The target is thioredoxin-2 from Comamonadaceae.

Target sequence: MCCLADNGGGPLHLIHSTLNASATPETLRAAGDTLWVVCLCAEWCGACREYRPLFEQVARAHPRFRFAWVDIEDHAELADDFDVETFPTLLVADGSGTRFLGPVLPHAETLARMLGALQPAQAPSPEVQTLLGALAREPGTFEVA

Starting binder sequence: SRTLRSLKDLYERLENGASYSEIFEELREVRDQFRDDVEDEEEREIFEGFDRRYQRFRRVYEGHPGDYRKLRRLLRILILFIAEQ

Predicted complex (target, then binder):
């Protein structure tokens, strides 16, 4: 790390990310390293309503991942930067980057196969990382299973 | 439906460089025509869903005029919403 503070003033107010005496490596991994599986949806969408119980079924079978359900109209502030063309749209990502973002058919077996054969992560993008941060801060709102 | 075809036309024109203000005014006209075309309670409920989304955007648009991404997103959501009905 060449520089921990990257603002124009050069103050060190952002270096708190380098040291966190209250956080253990395991706590940090659970909060930031765990892969998120996110469905972007709309409540009026029939395919989304059919998919939700199947998505929850897959979530229960894959406890190593965190699953979230995000209604893009209820949370437009988080979803505005995503170019969603249809529903459901699936996002699979963590702090290392995005492994999948795109429309999916509402099938449990398709999701399970995808999670068993994940693509390499692409570089992190700001909009995805912002969304993941919001999910982690409000698990009662977004997380399923 | 006439509403769905009109929305798709607006979306395509916006993508091809039509004025944000022109497209937004024409969206108001689409909304007004849809309102006038309502014949039963089912159609009225669909129109009210459309209109809630339009009115929410209108309030936000006055704060962010000319925001191409937000207008494009509204049109996409309206198209998908209407197509599901």
């Amino acid at each position: 790390m060449c520089c921990l503070a990257d603002n124009g003033g050069g103050p060190l107010h952002l270096i708190h990310s380098t040291l966190n005496a209250s956080a253990t490596p395991e706590t940090l991994r659970a909060a930031g390293d765990t892969l998120w599986v996110v469905c972007l949806c709309a409540e009026w969408c029939g395919a989304c309503r059919e998919y939700r119980p199947l998505f929850e079924q897959v979530a229960r079978a894959h406890p190593r991942f965190r699953f979230a359900w995000v209604d893009i109209e209820d949370h437009a502030e988080l979803a505005d930067d995503f170019d969603v063309e249809t529903f459901p749209t699936l996002l699979v990502a963590d702090g290392s980057g995005t492994r999948f973002l795109g429309p999916v058919l509402p099938h449990a077996e398709t999701l399970a196969r995808m999670l068993g054969a994940l693509q390499p992560a692409q570089a992190p993008s700001p909009e995805v990382q912002t969304l993941l941060g919001a999910l982690a801060r409000e698990p009662g709102t977004f997380e399923v299973a | 439906s006439r509403t769905l075809r009109s929305l798709k036309d607006l979306y395509e024109r916006l993508e091809n460089g039509a004025s944000y203000s022109e497209i937004f005014e024409e969206l108001r006209e689409v909304r007004d025509q849809f309102r006038d075309d309502v014949e039963d309670e089912e159609e009225r409920e669909i129109f009210e869903g459309f209109d809630r989304r339009y009115q929410r955007f209108r309030r936000v648009y006055e704060g962010h005029p000319g925001d191409y991404r937000k207008l494009r997103r509204l049109l996409r959501i309206l198209i998908l919403f209407i197509a599901e009905q």

All structures and binding outcomes here are computed predictions, not measurements.

## Candidate 1: E84R

Q: Binder E84 rests against target W44 and C45 and hydrogen-bonds to the G46 backbone. State whether E84R is favourable or unfavourable for predicted binding.

A: Strongly unfavourable, and no reliable pose emerges. Target G46 begins a helix, where exposed backbone NH groups probably suit a negative charge better than a positive one.

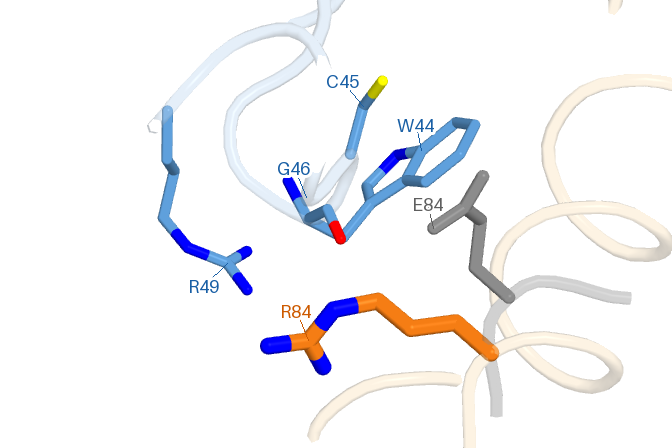
E84R near target W44, C45, G46 and R49, with the old side chain gray, the new one orange and target residues blue. These views use one predicted model apiece and draw its polar contacts as dashes; the text follows the consensus of the predictions, so the two can differ.

## Candidate 2: L80E

Q: Binder L80 lies against target W44 and F87. True or false: L80E weakens predicted binding.

A: True, and by a wide margin. The binder cannot be placed with confidence, probably because burying a charge against two aromatic rings is costly.

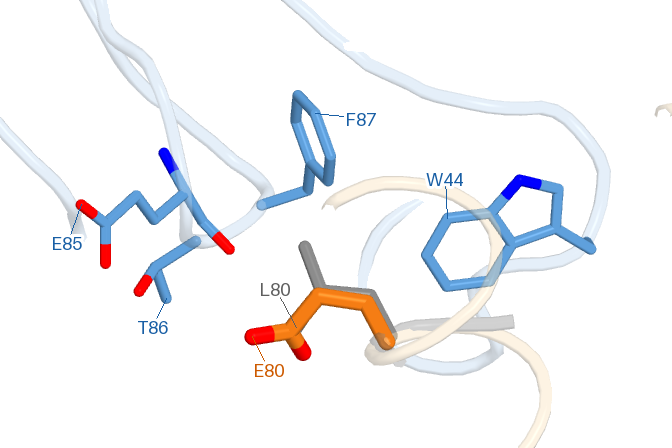
L80E beside target W44, E85, T86 and F87.

## Candidate 3: L80S

Q: Is the binder expected to bind better with L80S, which replaces the same leucine against target W44 and F87?

A: No, far worse, with an uncertain pose. Small, polar serine likely leaves the aromatic patch uncovered.

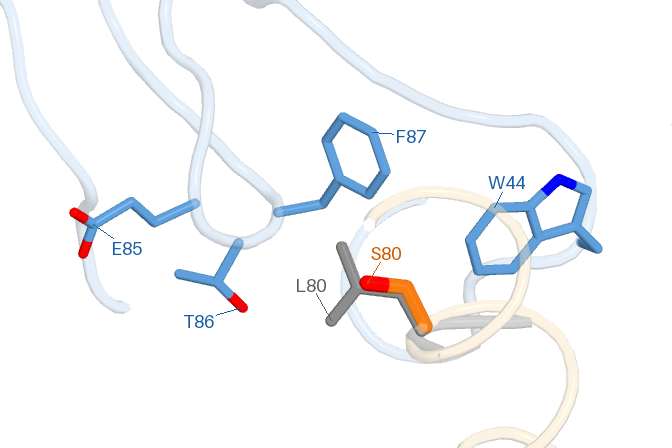
L80S, laid onto the earlier design's pose, near target W44 and F87.

## Candidate 4: G66R

Q: Binder G66 sits in a loop and has no lasting target contact. Is the G66R variant expected to keep, gain or lose binding?

A: It is likely to keep it, and the working design stays unchanged. The arginine finds no steady partner. Binder R73 moves a backbone hydrogen bond from target F82 to I72, and binder L80 reaches target T86, apparently with little net effect.

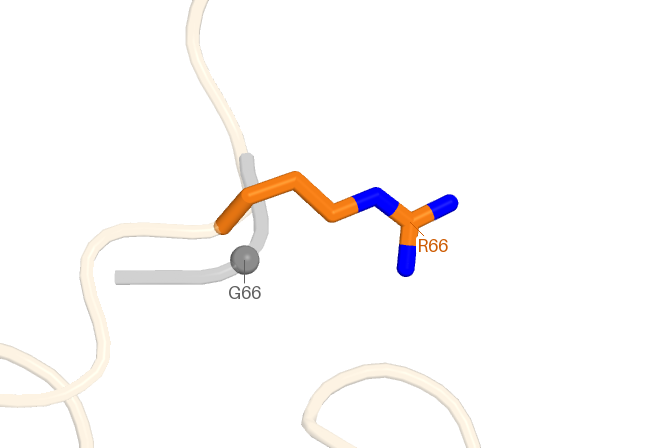
G66R, with no target residue close enough to draw.

## Candidate 5: L80Y

Q: L80Y puts a ring where the binder's leucine meets target W44 and F87. State whether this is favourable or unfavourable for modelled binding.

A: Unfavourable, and the complex has no dependable pose. Aromatic neighbours do not guarantee room for another ring, and tyrosine may be too long and rigid here.

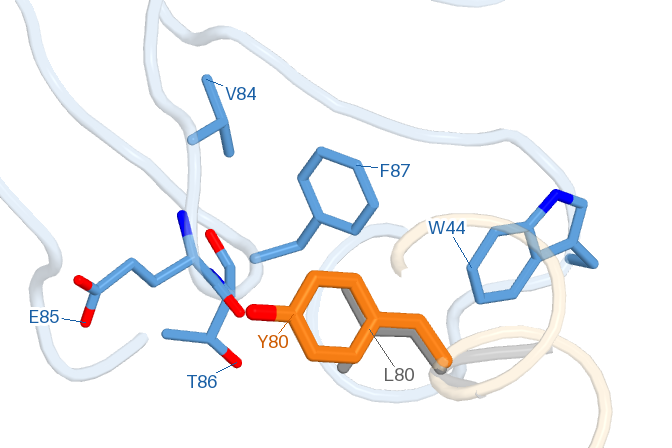
L80Y, laid onto the earlier design's pose, near target W44, T86 and F87.

## Candidate 6: G63S

Q: G63, in the binder's third helix, makes no steady target contact. True or false: G63S weakens predicted binding.

A: False; predicted binding becomes much stronger, and G63S enters the working design. Serine also lacks a steady contact, but target E85 gains a salt bridge from binder R72 and a backbone hydrogen bond from binder R76, while binder R53 stops packing against target E73. The benefit is presumably indirect: replacing flexible glycine may steady the helix.

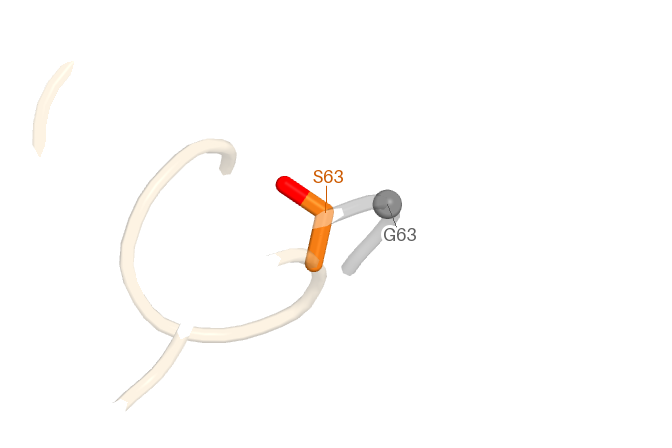
G63S, with no target residue near enough to show.

## Candidate 7: E84Q

Q: Binder E84 touches target W44 and C45 and bonds to the G46 backbone. Is binding predicted to improve with the uncharged amide of E84Q?

A: No, it worsens. The pose shifts, and glutamine leaves target C45 and G46 to lie against W44 and F87 and hydrogen-bond to T86. Other contacts along the binder's fourth helix rearrange too. Since the two side chains are similar in size, the missing charge is the likely cause.

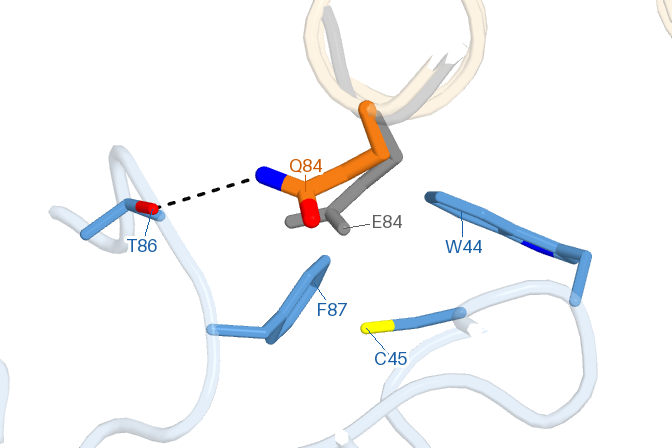
E84Q, with the old binder laid onto the new pose, near target W44, C45, T86 and F87.

## Candidate 8: F81V

Q: Binder F81 leans on target W44. Please say whether the F81V variant is expected to keep, gain or lose binding.

A: It is likely to lose a great deal, and no convincing pose remains. Valine probably cannot reach the tryptophan as phenylalanine does, and its branching near the backbone is less suited to a helix.

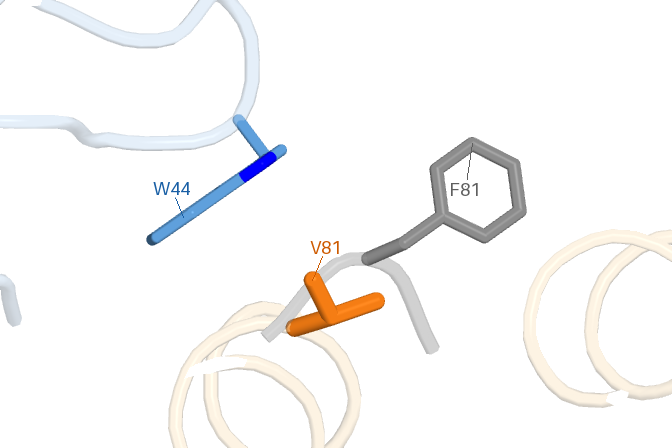
F81V beside target W44.

## Candidate 9: E84K

Q: E84K reverses the charge of the binder residue that meets target W44, C45 and G46. State whether it is favourable or unfavourable for computed binding.

A: Strongly unfavourable. Lysine still touches target W44 and C45 but hydrogen-bonds to T86 instead of G46, and binder R72 and R76 lose bonds to target E85. Packing alone seems insufficient here without an acid to engage the start of the target helix.

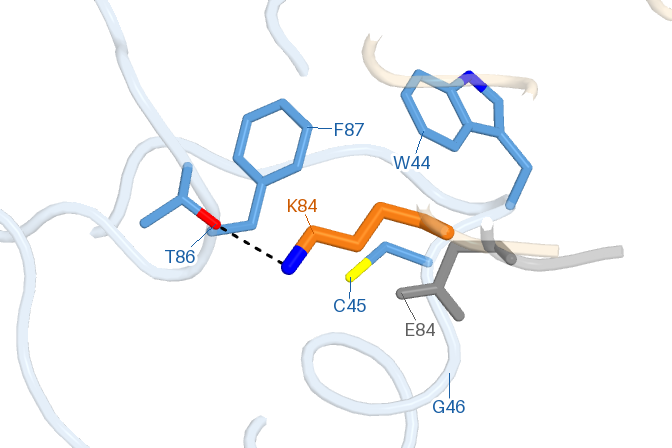
E84K among target W44, C45, G46, T86 and F87.

## Candidate 10: R73Y

Q: Binder R73 packs and forms a salt bridge with target D80, and hydrogen-bonds to the D80 and F82 backbones. True or false: R73Y weakens predicted binding.

A: False; it barely shifts, and the substitution is not kept. In an altered pose, tyrosine lies against target A76 and D80 and bonds to the I72 backbone, while binder R72 loses its salt bridges. New packing may roughly offset the lost polar contacts.

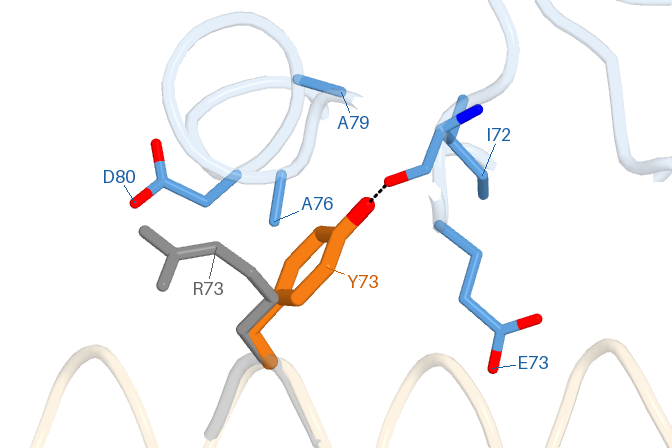
R73Y, with the old binder laid onto the new pose, near target I72, A76, A79 and D80.

## Candidate 11: R76E

Q: Binder R76 holds target E85 through a salt bridge and a backbone hydrogen bond. Is the binder predicted to bind better with R76E?

A: No, far worse, and its placement becomes uncertain. The glutamate is probably repelled by the acidic target loop carrying D83 and E85.

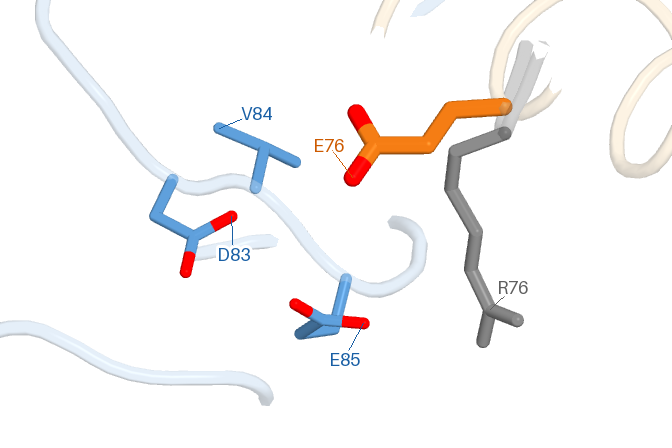
R76E, laid onto the earlier design's pose, near target D83, V84 and E85.

## Candidate 12: R56Y

Q: R56, on the binder's third helix, forms a salt bridge with target E73. Should we expect the R56Y variant to keep, gain or lose binding?

A: It is likely to lose binding. Tyrosine makes no lasting target contact, and binder R72 loses its bridge to target E85. A neutral ring presumably cannot replace the attraction to target E73.

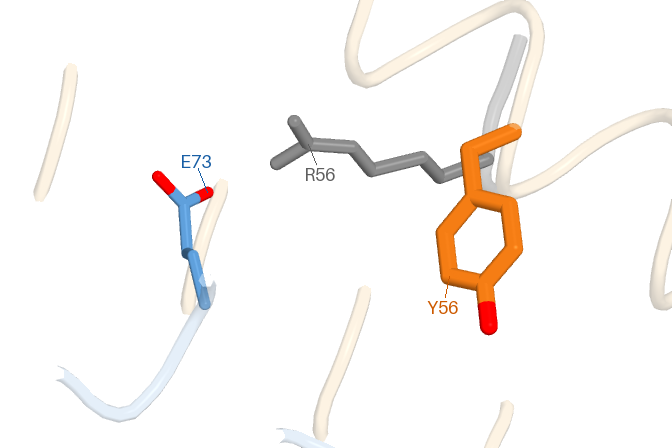
R56Y near target E73.

## Candidate 13: R72L

Q: Binder R72 forms salt bridges with target D83 and E85. State whether R72L is favourable or unfavourable for predicted binding.

A: Neither; it looks neutral and is not carried forward. Leucine has no steady partner, and binder R76 loses its bonds to target E85, while binder I77 gains contact with target E73. These bridges may contribute little overall, as is common when water competes for charged groups.

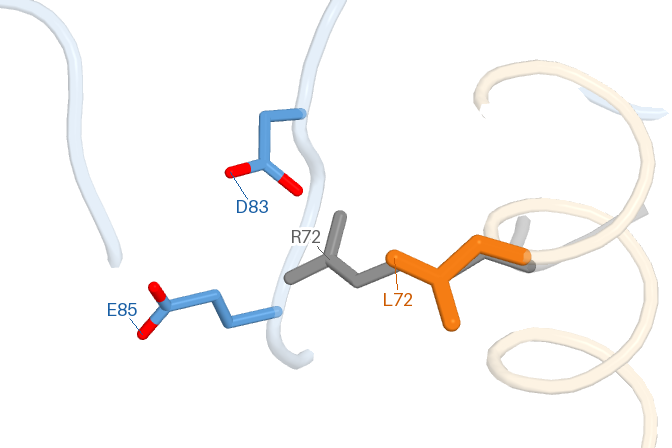
R72L near target D83 and E85.

## Candidate 14: G66R

Q: Binder G66 still has no steady target contact in the working design, which now carries G63S. True or false: G66R weakens predicted binding here.

A: True, it becomes weaker. The new arginine again finds no partner, while binder R72 and R76 lose salt bridges to the target's acidic loop. R72L tolerates similar losses, so these contacts do not explain the result. The effect may depend on the nearby binder S63.

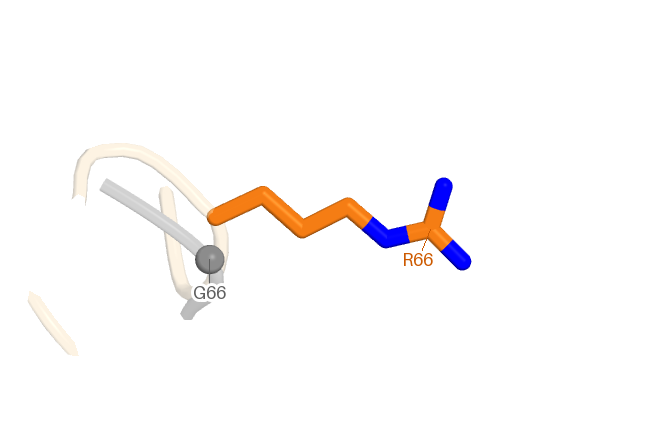
G66R, with no target residue within drawing range.

## Candidate 15: L80W

Q: L80W enlarges the binder side chain that sits against target W44 and F87. Does it improve modelled binding?

A: No, binding is predicted to be far worse, with no trustworthy pose. The bulky indole likely crowds a site that leucine fits.

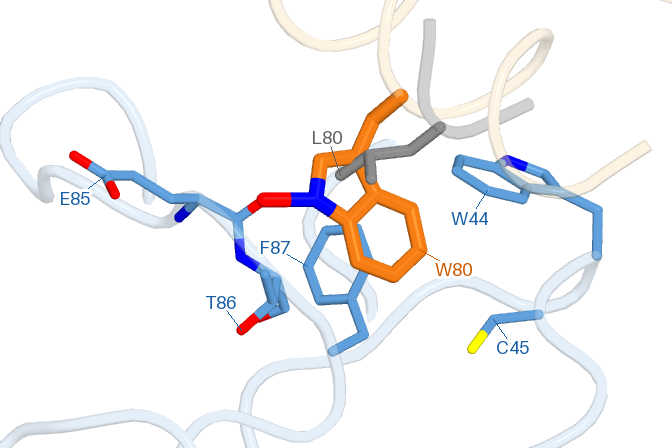
L80W beside target W44, C45, T86 and F87.

## Candidate 16: E84D

Q: E84D shortens the binder acid that contacts target W44, C45 and the G46 backbone. I would be grateful to learn whether this variant is expected to keep, gain or lose binding.

A: It is likely to gain binding, and E84D joins G63S in the working design. Aspartate preserves the same contacts, although binder R72 loses its bridge to target E85 and binder R73 its bonds to the target backbone. The contacts alone do not explain the gain; a shorter side chain may give up less freedom when it positions the charge.

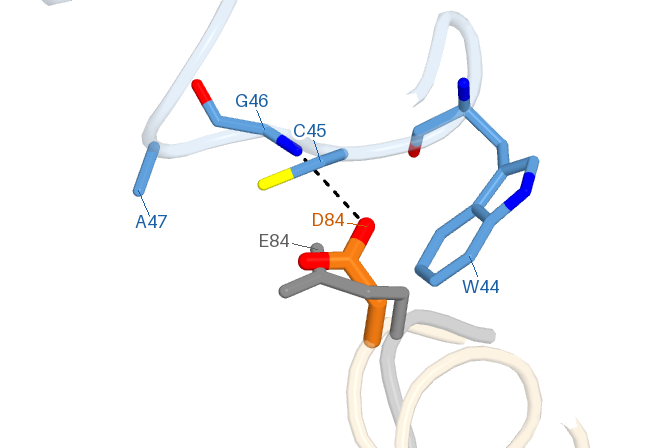
E84D beside target W44, C45, G46 and A47.

## Candidate 17: L80F

Q: Binder L80 now nestles against target W44, T86 and F87. State whether L80F is favourable or unfavourable for predicted binding.

A: Strongly unfavourable, leaving the pose unresolved. Phenylalanine is hydrophobic too, so shape is the likely problem, as with tyrosine and tryptophan.

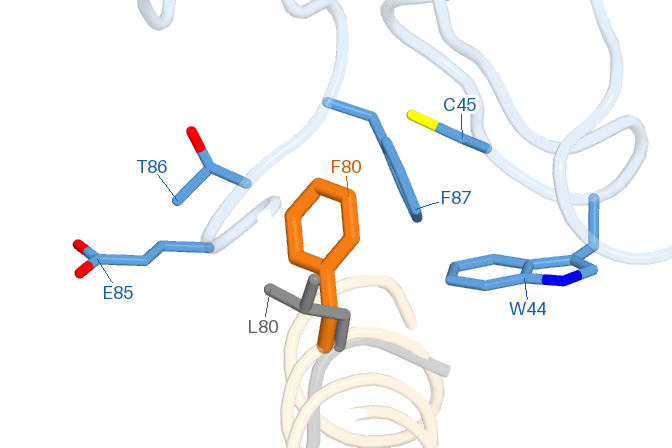
L80F beside target W44, C45, T86 and F87.

## Candidate 18: R73F

Q: Binder R73 now contacts only target D80, through packing and a salt bridge. True or false: R73F weakens predicted binding.

A: False; predicted binding becomes much stronger, and R73F is kept. Phenylalanine lies across target I72, A76, A79 and D80. Binder Y11 gains a hydrogen bond to target D83 and binder R53 again packs against target E73, although binder E15 comes close to the like charge of target D83.

Covering this largely nonpolar patch probably outweighs the lost salt bridge. Tyrosine's neutral result may reflect its hydroxyl favouring another pose, but that candidate also lacks E84D, so the comparison is imperfect.

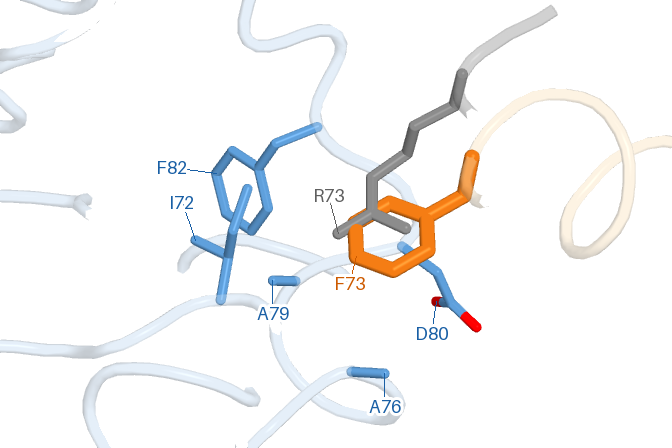
R73F among target I72, A76, A79, D80 and F82.

## What the predictions favour

The best design carries G63S, E84D and R73F and is predicted to bind far better than the start.

Final binder sequence: SRTLRSLKDLYERLENGASYSEIFEELREVRDQFRDDVEDEEEREIFEGFDRRYQRFRRVYESHPGDYRKLRFLLRILILFIADQ

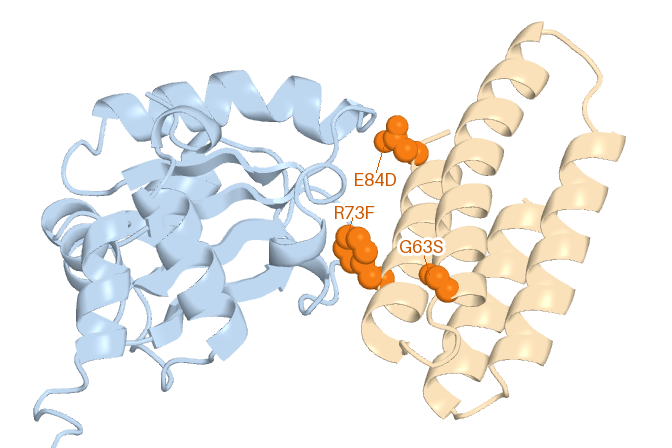
The whole final complex, with the target pale blue, the binder pale orange and side chains that differ from the start as orange spheres.

The binder's fourth helix carries most of the modelled interface. Around target W44 and F87, the predictions favour leucine at binder position 80 and phenylalanine at 81. Binder position 84 does best with an acid, preferably aspartate, facing the target G46 backbone. At binder position 73, phenylalanine suits the patch formed by target I72, A76 and A79, with binder I77 packing alongside.

Around this core, the predictions favour arginine at binder position 76, facing target D83 and E85, and at binder position 56, facing target E73. Binder R72 appears replaceable. Away from the interface, serine is preferred to glycine at binder position 63.

The binder changes to avoid, by these predictions, are glutamate, serine or an aromatic ring at 80, valine at 81, an amide or positive charge at 84, an acid at 76, tyrosine at 56, and arginine at 66 once S63 is present.